Mutating an antibody against a Corynebacterium stress response protein

A phenylalanine, set between a leucine and a glycine in a surface loop, is the most distinctive residue of this site. The target is an Asp23/Gls24 family envelope stress response protein from Corynebacterium, possibly a single domain of it, and the binder is an antibody Fv. All structures and binding effects described here are predicted by computation, not measured in a laboratory.

Target: MPATSTPRAAPPLDPVPARRAMALARALLGVDGIAALHPGLFGEVALLYPRGRVPGLRVTPGPAPRLEVHVVVDFSAYRRPLSGLAATVRDVVRESGVDLPVDVVFADGTESPVTRRPPR

Starting design: VH: QVHLVQSGSELKKPGASVKVSCKASGYTFTGNSIKWVRQAPGQGLEWMGWIYLGDGATAYAQGFTGRFVFSLDTSVDTAFLEISSLKTEDTGIYYCATTVKEKISGDNIYIEYGAVWGRGTLVTVSS VL: QSVLTQPPSASGTPGQSVNISCSGSSSNIGRNLVYWYQQLPGTAPKLLIYRNFRRSSGVPDRFSGSKSDTSASLAISGLRSEDEADYYCATTDYSTGTTLFGGGTKLTVL

Predicted structure:
Amino acid sequence: MPATSTPRAAPPLDPVPARRAMALARALLGVDGIAALHPGLFGEVALLYPRGRVPGLRVTPGPAPRLEVHVVVDFSAYRRPLSGLAATVRDVVRESGVDLPVDVVFADGTESPVTRRPPR
Amino acid sequence: QVHLVQSGSELKKPGASVKVSCKASGYTFTGNSIKWVRQAPGQGLEWMGWIYLGDGATAYAQGFTGRFVFSLDTSVDTAFLEISSLKTEDTGIYYCATTVKEKISGDNIYIEYGAVWGRGTLVTVSS
Amino acid sequence: QSVLTQPPSASGTPGQSVNISCSGSSSNIGRNLVYWYQQLPGTAPKLLIYRNFRRSSGVPDRFSGSKSDTSASLAISGLRSEDEADYYCATTDYSTGTTLFGGGTKLTVL
């Protein structure tokens, strides 16, 4: 049985329709340097829908909502600054038709990849 | 550096209530959550659910949807777990946990990693 | 209710290697990422291994994780007295947003 979720106070309109969220997730997984979308340590990062959930994406609460995009970087293959990857993520979000400001979260890392991994 | 400071041990009788606090100190980002985990004596860890620090939205694991209530006081960065109608099987250590989330750029770019746990609050329910 | 099964105890002598198993199923371990926690006596759990194989910051490389379709294993090489602790495996089910913990293994260093 899944954990019981208390839905956030939902607006009258769905800020990210399920079909759009799924398309966005697929597009993000196609970005060079993104190994996965990250669902949070306890599975708490997701967009929730009646028929399921889209892990790795979350709309923040409050009067000025933002889209959080949680991604895992494959540092064995990606050697460019994370700011560039974040810009690509924002472009993908915008191109998918999601009109929310974006927080990019590089999750599931224990150390900064640029300070702890020498180039190969 | 993020620390979670939990309230002290509680000794209660069956039928009473208890409220455990979990104060975040240091730096806590908007958009994070506090997760609660129970450990009964001599038993393993059992996930109870989470509360979102932004608006107090909650999720509870099956089996924790009744007498267990998560809440917040955002003015002091403190999450609470309240257990009503205490039973002897509620005896255990109750942990709060979160992740480290650090801003690495003014463009709202973050690194999220690790897990930060409080030291636990022992709740003993004994007649 | 799904169960992750660990041996209740394990032991070794300083310098030896030990493995701690975590048995589940293709529906939990096979589908989900595996995490390992160390709990030293009287302390909160500490995340050792995340995403099946990756060590948390500050965890020595003598700790390693592995996973098959139905089970996971934590290996500790070069055993030291400070490794005496309880060890828990866990999975997070991304489709339901839930975490399942194993029952824990008490490691004794003789």
């Amino acid at each position: 049985m899944p954990a019981t979720s208390t839905p956030r106070a939902a607006p009258p309109l769905d800020p990210v329709p399920a079909r759009r969220a799924m398309a966005l997730a697929r597009a993000l997984l196609g970005v060079d340097g993104i190994a996965a979308l990250h669902p949070g340590l306890f599975g708490e990062v997701a967009l929730l829908y009646p028929r399921g959930r889209v892990p790795g994406l979350r709309v923040t609460p409050g009067p000025a909502p933002r889209l959080e995009v949680h991604v895992v970087v494959d540092f064995s293959a990606y050697r460019r600054p994370l700011s560039g990857l974040a810009a690509t993520v924002r472009d993908v979000v915008r191109e998918s038709g999601v009109d929310l400001p974006v927080d990019v979260v590089f999750a599931d890392g224990t150390e900064s990849p640029v300070t702890r991994r020498p180039p190969r | 550096q993020v620390h979670l400071v939990q309230s002290g041990s509680e000794l209660k009788k069956p039928g009473a209530s208890v409220k455990v606090s979990c104060k975040a100190s240091g730096y806590t980002f908007t958009g994070n959550s506090i997760k609660w985990v129970r450990q009964a004596p001599g038993q393993g860890l059992e996930w109870m659910g989470w509360i979102y620090l932004g608006d107090g939205a909650t999720a509870y694991a099956q089996g924790f949807t009744g007498r267990f209530v998560f809440s917040l006081d955002t003015s002091v960065d403190t999450a609470f777990l309240e257990i009503s109608s205490l039973k002897t099987e509620d005896t255990g250590i109750y942990y709060c946990a979160t992740t480290v989330k650090e801003k690495i750029s003014g463009d709202n770019i973050y690194i999220e990693y690790g897990a930060v746990w409080g030291r636990g609050t022992l709740v003993t329910v004994s007649s | 209710q799904s169960v992750l099964t660990q041996p209740p105890s394990a032991s070794g002598t300083p310098g030896q290697s030990v493995n701690i198993s975590c048995s589940g199923s293709s529906s939990n371990i096979g589908r989900n990422l595996v995490y390992w926690y160390q709990q030293l006596p009287g302390t909160a759990p500490k995340l050792l291994i995340y995403r099946n194989f990756r060590r948390s910051s500050g965890v020595p490389d003598r700790f390693s994780g592995s996973k098959s379709d139905t089970s996971a294993s934590l290996a500790i090489s070069g055993l030291r007295s400070e490794d005496e602790a309880d060890y828990y495996c866990a999975t997070t089910d991304y489709s339901t947003g839930t975490t399942l913990f194993g029952g824990g293994t008490k490691l004794t260093v003789l």

Heavy- and light-chain residues carry the prefixes H: and L:, target residues carry none, and numbering is sequential along each chain. Initially, both antibody chains meet the loop around Phe42, while CDR-H3 pairs backbone to backbone with the strand containing Val104 and Phe106. Each round compares one mutation with the running best, which is at first the starting design.

1. The H:A57K mutation is predicted to hurt binding severely. H:Ala57, in CDR-H2, rests against Arg8, whereas the lysine variant cannot be placed on the target with confidence. A long cationic side chain may be unwelcome beside an arginine, although there are no new contacts to confirm this.

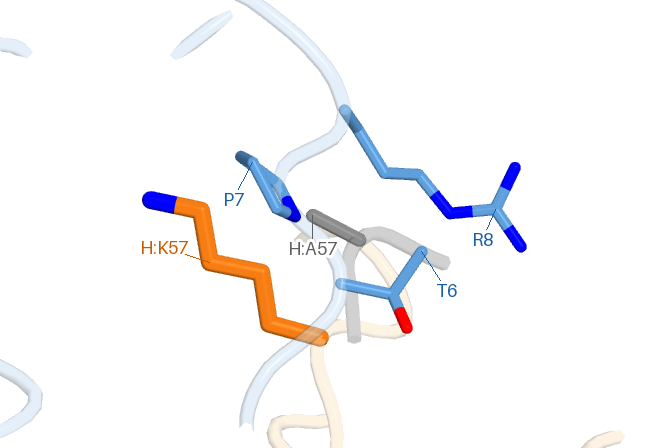
H:A57K near Thr6, Pro7 and Arg8, with the old side chain in gray, the new one in orange and target residues in blue. Here and below, any dashes link polar atoms that lie close in one sampled model; a bond that most other predictions lack is treated as absent in the text.

2. With H:Y113F, the modelled complex is less tight than the running best. The CDR-H3 tyrosine lies against Thr110, but phenylalanine finds no lasting partner. The pose shifts: H:Asp107 gains a salt bridge with Arg90, while L:Tyr50 loses its hydrogen bond to the Asp108 backbone and L:Thr92 leaves Phe42. The missing hydroxyl may help to hold the original arrangement.

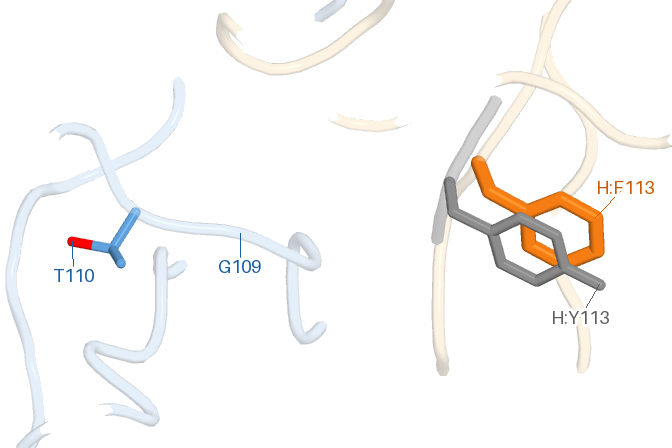
H:Y113F beside Gly109 and Thr110.

3. H:G54V probably makes a far worse binder. The glycine, in CDR-H2, only grazes Pro61, and the valine variant has no reliable bound structure. So slight a contact does not explain the result, though a branched, nonpolar side chain may fit this spot poorly.

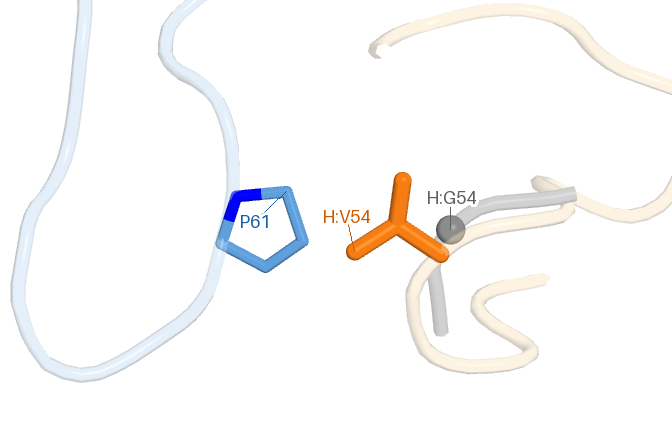
H:G54V beside Pro61.

4. H:K101Y is a large predicted gain for binding. The CDR-H3 lysine forms a salt bridge with Glu68 and lies on Val105; tyrosine keeps only the latter contact. As the pose shifts, H:Phe29 settles onto Glu68, Asp103 and Val105, and H:Glu112 is no longer close to the like-charged Glu44, although H:Tyr113 and L:Tyr50 both leave Thr110. Aromatic cover of this sheet surface, together with reduced repulsion, appears to outweigh the lost ion pair. The mutation is carried forward.

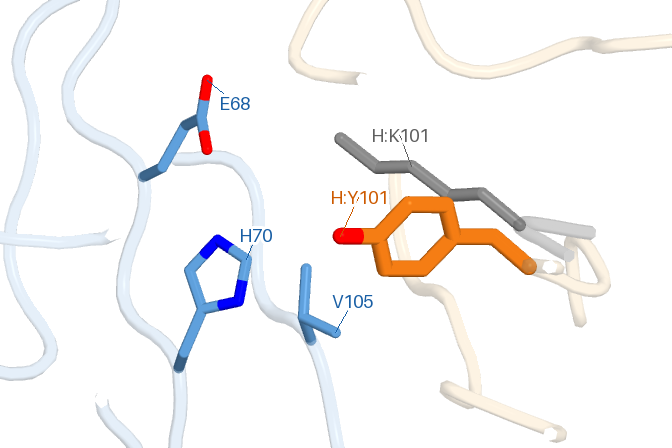
H:K101Y with Glu68, His70 and Val105.

5. The L:Y94L mutation is expected to be neutral for binding. Tyrosine and leucine at this CDR-L3 position both lie against Pro39 and Pro55, suggesting that the prolines need nonpolar contact rather than an aromatic ring in particular. The running best keeps its tyrosine.

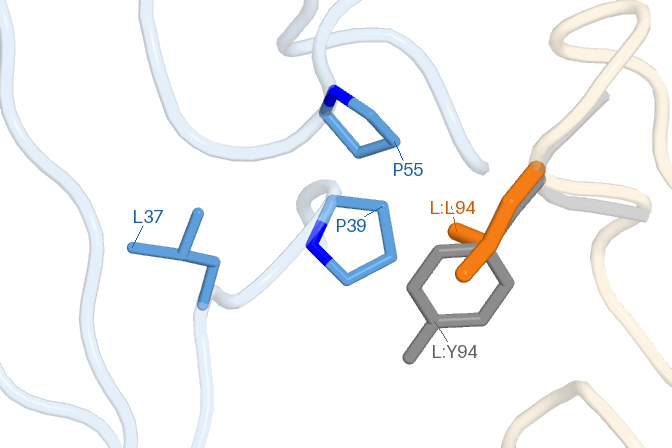
L:Y94L with Leu37, Pro39 and Pro55.

6. The H:F29Y variant is computed to bind about as tightly as the running best. In CDR-H1, phenylalanine covers Glu68, Asp103 and Val105; tyrosine hydrogen-bonds to both acids and still rests on the latter two residues. Elsewhere, L:Thr92 trades Phe42 for Gly43, and L:Tyr94 leaves Pro39. The new bonds may merely replace those the acids make with water, and the mutation is not retained.

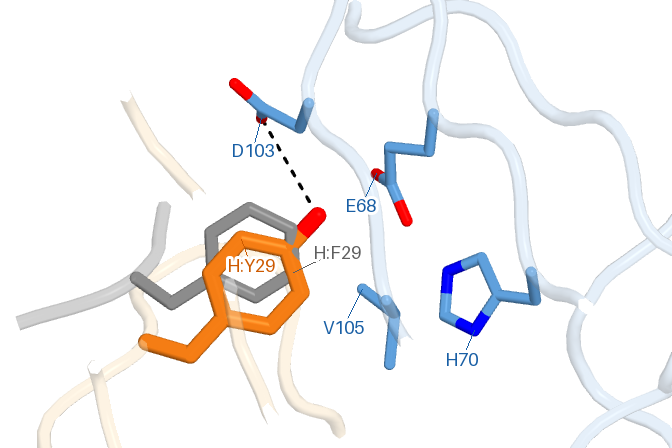
H:F29Y with Glu68, His70, Asp103 and Val105.

7. H:D107K is likely to give a much poorer binder. Either residue at this CDR-H3 position hydrogen-bonds to Arg90 through its backbone, so the direct contacts do not account for the difference. A plausible cause is charge reversal, which puts a positive group near the helical arginine in place of a complementary negative one.

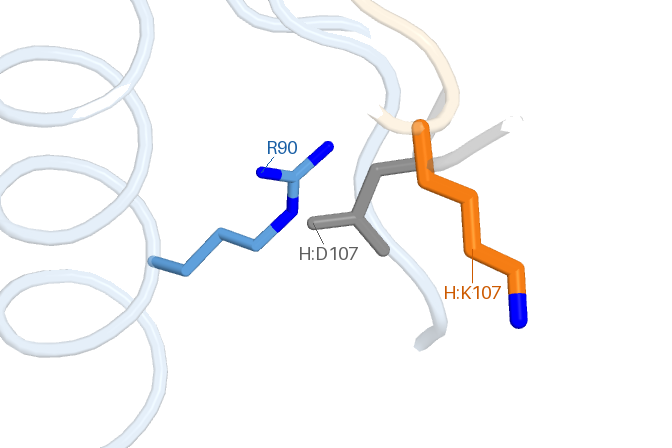
H:D107K beside Arg90.

8. H:Y52Q is predicted to be binding-neutral. The CDR-H2 tyrosine lies against Arg58 and Pro61 and hydrogen-bonds to Glu68, while glutamine merely brushes Glu44 and Arg58. That these contacts can go without evident cost suggests they contribute little in this design. Tyrosine nevertheless stays.

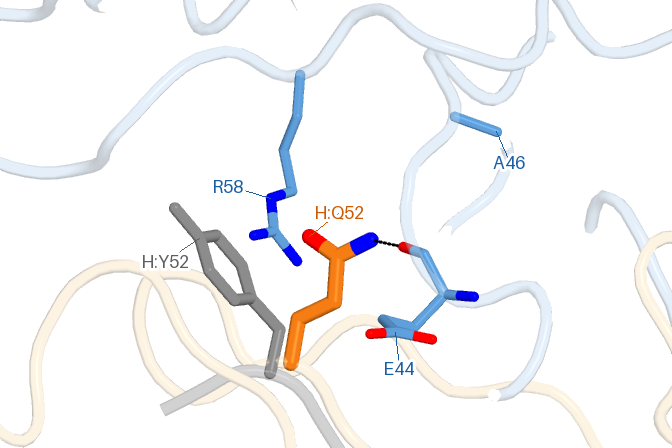
H:Y52Q with Glu44, Ala46 and Arg58, the old binder laid onto the new pose.

9. The H:G114I mutation is expected to weaken binding greatly. This CDR-H3 glycine makes only glancing contact with Leu41, and with isoleucine no dependable complex emerges. Although a hydrophobic partner for leucine seems reasonable, there may be no room for one, or the loop may need the backbone freedom of glycine.

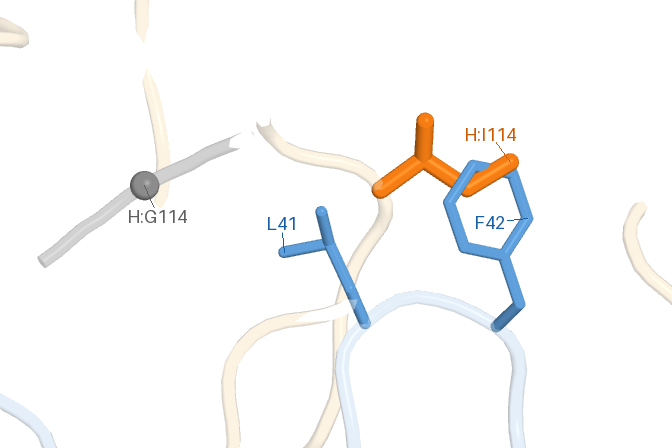
H:G114I near Leu41 and Phe42, the variant laid onto the earlier design's pose.

10. With H:G31Y, the modelled complex is about as tight as the running best. The backbone hydrogen bond from this CDR-H1 position to Arg58 persists, and the new ring reaches Thr60 and Pro61, but H:Phe29 loses contact with Asp103. Gain and loss may offset each other, and glycine is kept.

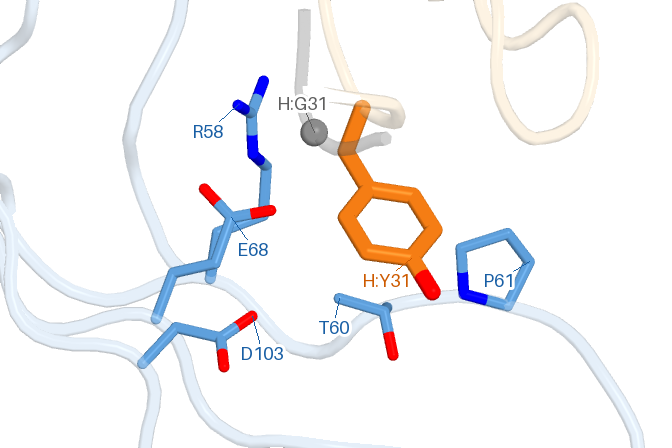
H:G31Y with Arg58, Thr60, Pro61, Glu68 and Asp103.

11. H:Y110R probably makes a worse binder. Like tyrosine, arginine at this CDR-H3 position pairs with the backbone of Val104 and Phe106 and lies on Val105, and it adds a salt bridge with Glu68. However, H:Phe29 loses all its contacts with Glu68, Asp103 and Val105. As in round 4, aromatic cover of this surface seems more valuable than an ion pair.

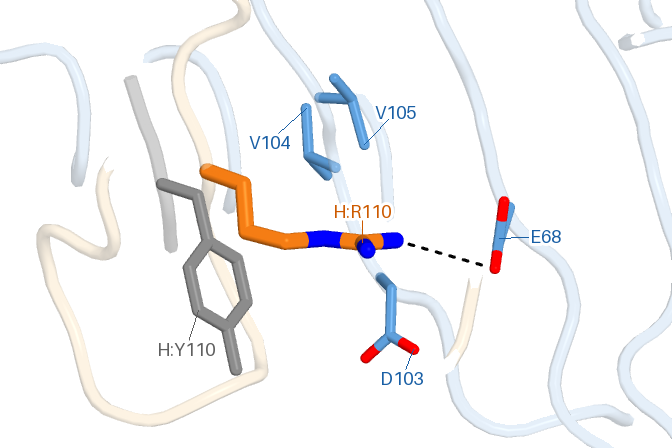
H:Y110R with Glu68, Asp103, Val104 and Val105.

12. L:T92V is a computed gain for binding. The CDR-L3 threonine hydrogen-bonds to the Leu41 backbone and touches Phe42; valine gives up that bond but nestles against Pro39, Phe42 and Gly43. L:Asn32 also takes over from L:Tyr94 at Pro39. Because the two side chains are similar in shape, the benefit plausibly comes from offering this nonpolar loop a methyl group instead of a hydroxyl. Valine joins H:Tyr101 in the running best.

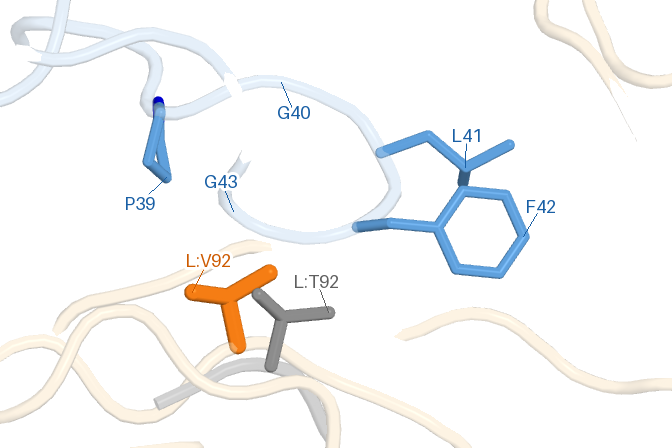
L:T92V with Pro39, Gly40, Leu41, Phe42 and Gly43.

13. The H:G54D mutation is predicted to help binding. Where glycine scarcely reaches Pro61, aspartate rests on it and forms a salt bridge with Arg58, despite lying near the like-charged Glu68. H:Asp55 also pairs with Arg58, and H:Tyr52 moves from Pro61 and Glu68 to Glu44, while H:Glu102 loses a salt bridge with Arg120. Valine fared badly here in an earlier design, so the position can evidently take a side chain, but charge complementarity or shape probably decides which. The aspartate is carried forward.

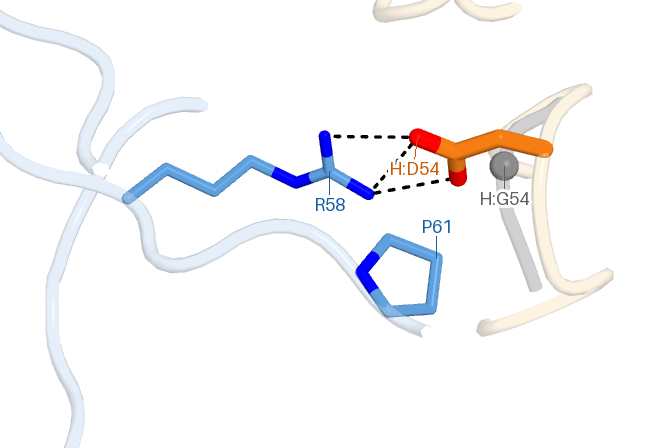
H:G54D with Arg58 and Pro61.

14. The H:Y110N variant is expected to bind less tightly than the running best. Asparagine preserves the backbone pairing with Val104 and Phe106 but loses the tyrosine's contact with Val105. In the light chain, L:Arg51 leaves Gly109 and L:Arg54 leaves Thr110. Taken with round 11, this suggests that the aromatic side chain adds something the backbone bonds cannot supply, and tyrosine remains.

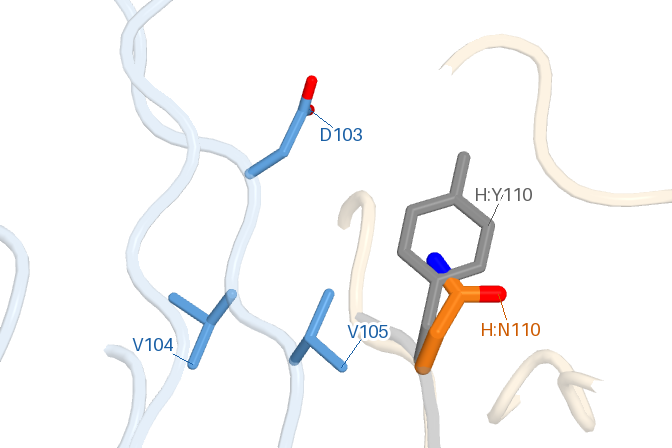
H:Y110N with Asp103, Val104 and Val105.

The best design overall is that of round 13, combining H:K101Y, L:T92V and H:G54D. It is predicted to bind far better than the starting design, through a confidently modelled interface.

Final design: VH: QVHLVQSGSELKKPGASVKVSCKASGYTFTGNSIKWVRQAPGQGLEWMGWIYLDDGATAYAQGFTGRFVFSLDTSVDTAFLEISSLKTEDTGIYYCATTVYEKISGDNIYIEYGAVWGRGTLVTVSS VL: QSVLTQPPSASGTPGQSVNISCSGSSSNIGRNLVYWYQQLPGTAPKLLIYRNFRRSSGVPDRFSGSKSDTSASLAISGLRSEDEADYYCATVDYSTGTTLFGGGTKLTVL

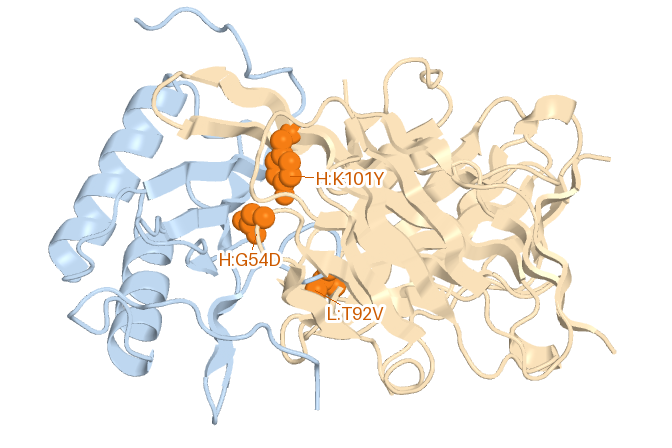
The whole final complex, with the target in pale blue, the binder in pale orange and side chains that differ from the start as orange spheres.

The predictions favor a binder that pairs its CDR-H3 backbone with Val104 and Phe106 and covers Val105 with aromatic rings, supplied by H:Phe29, H:Tyr101 and H:Tyr110. At the Phe42 loop they favor a small nonpolar residue, L:Val92, with H:Lys35 pairing with nearby Glu44 throughout. Arg58 is best met by acidic residues at H:54 and H:55, and aspartate is preferred to lysine at H:107, beside Arg90. There is more latitude at H:31, H:52 and L:94. The modelled results argue against lysine near Arg8 or Arg90, against trading aromatic cover for a salt bridge with Glu68, against branched hydrophobic residues at H:54 or H:114, and, at least in the starting pose, against removing the hydroxyl of H:Tyr113.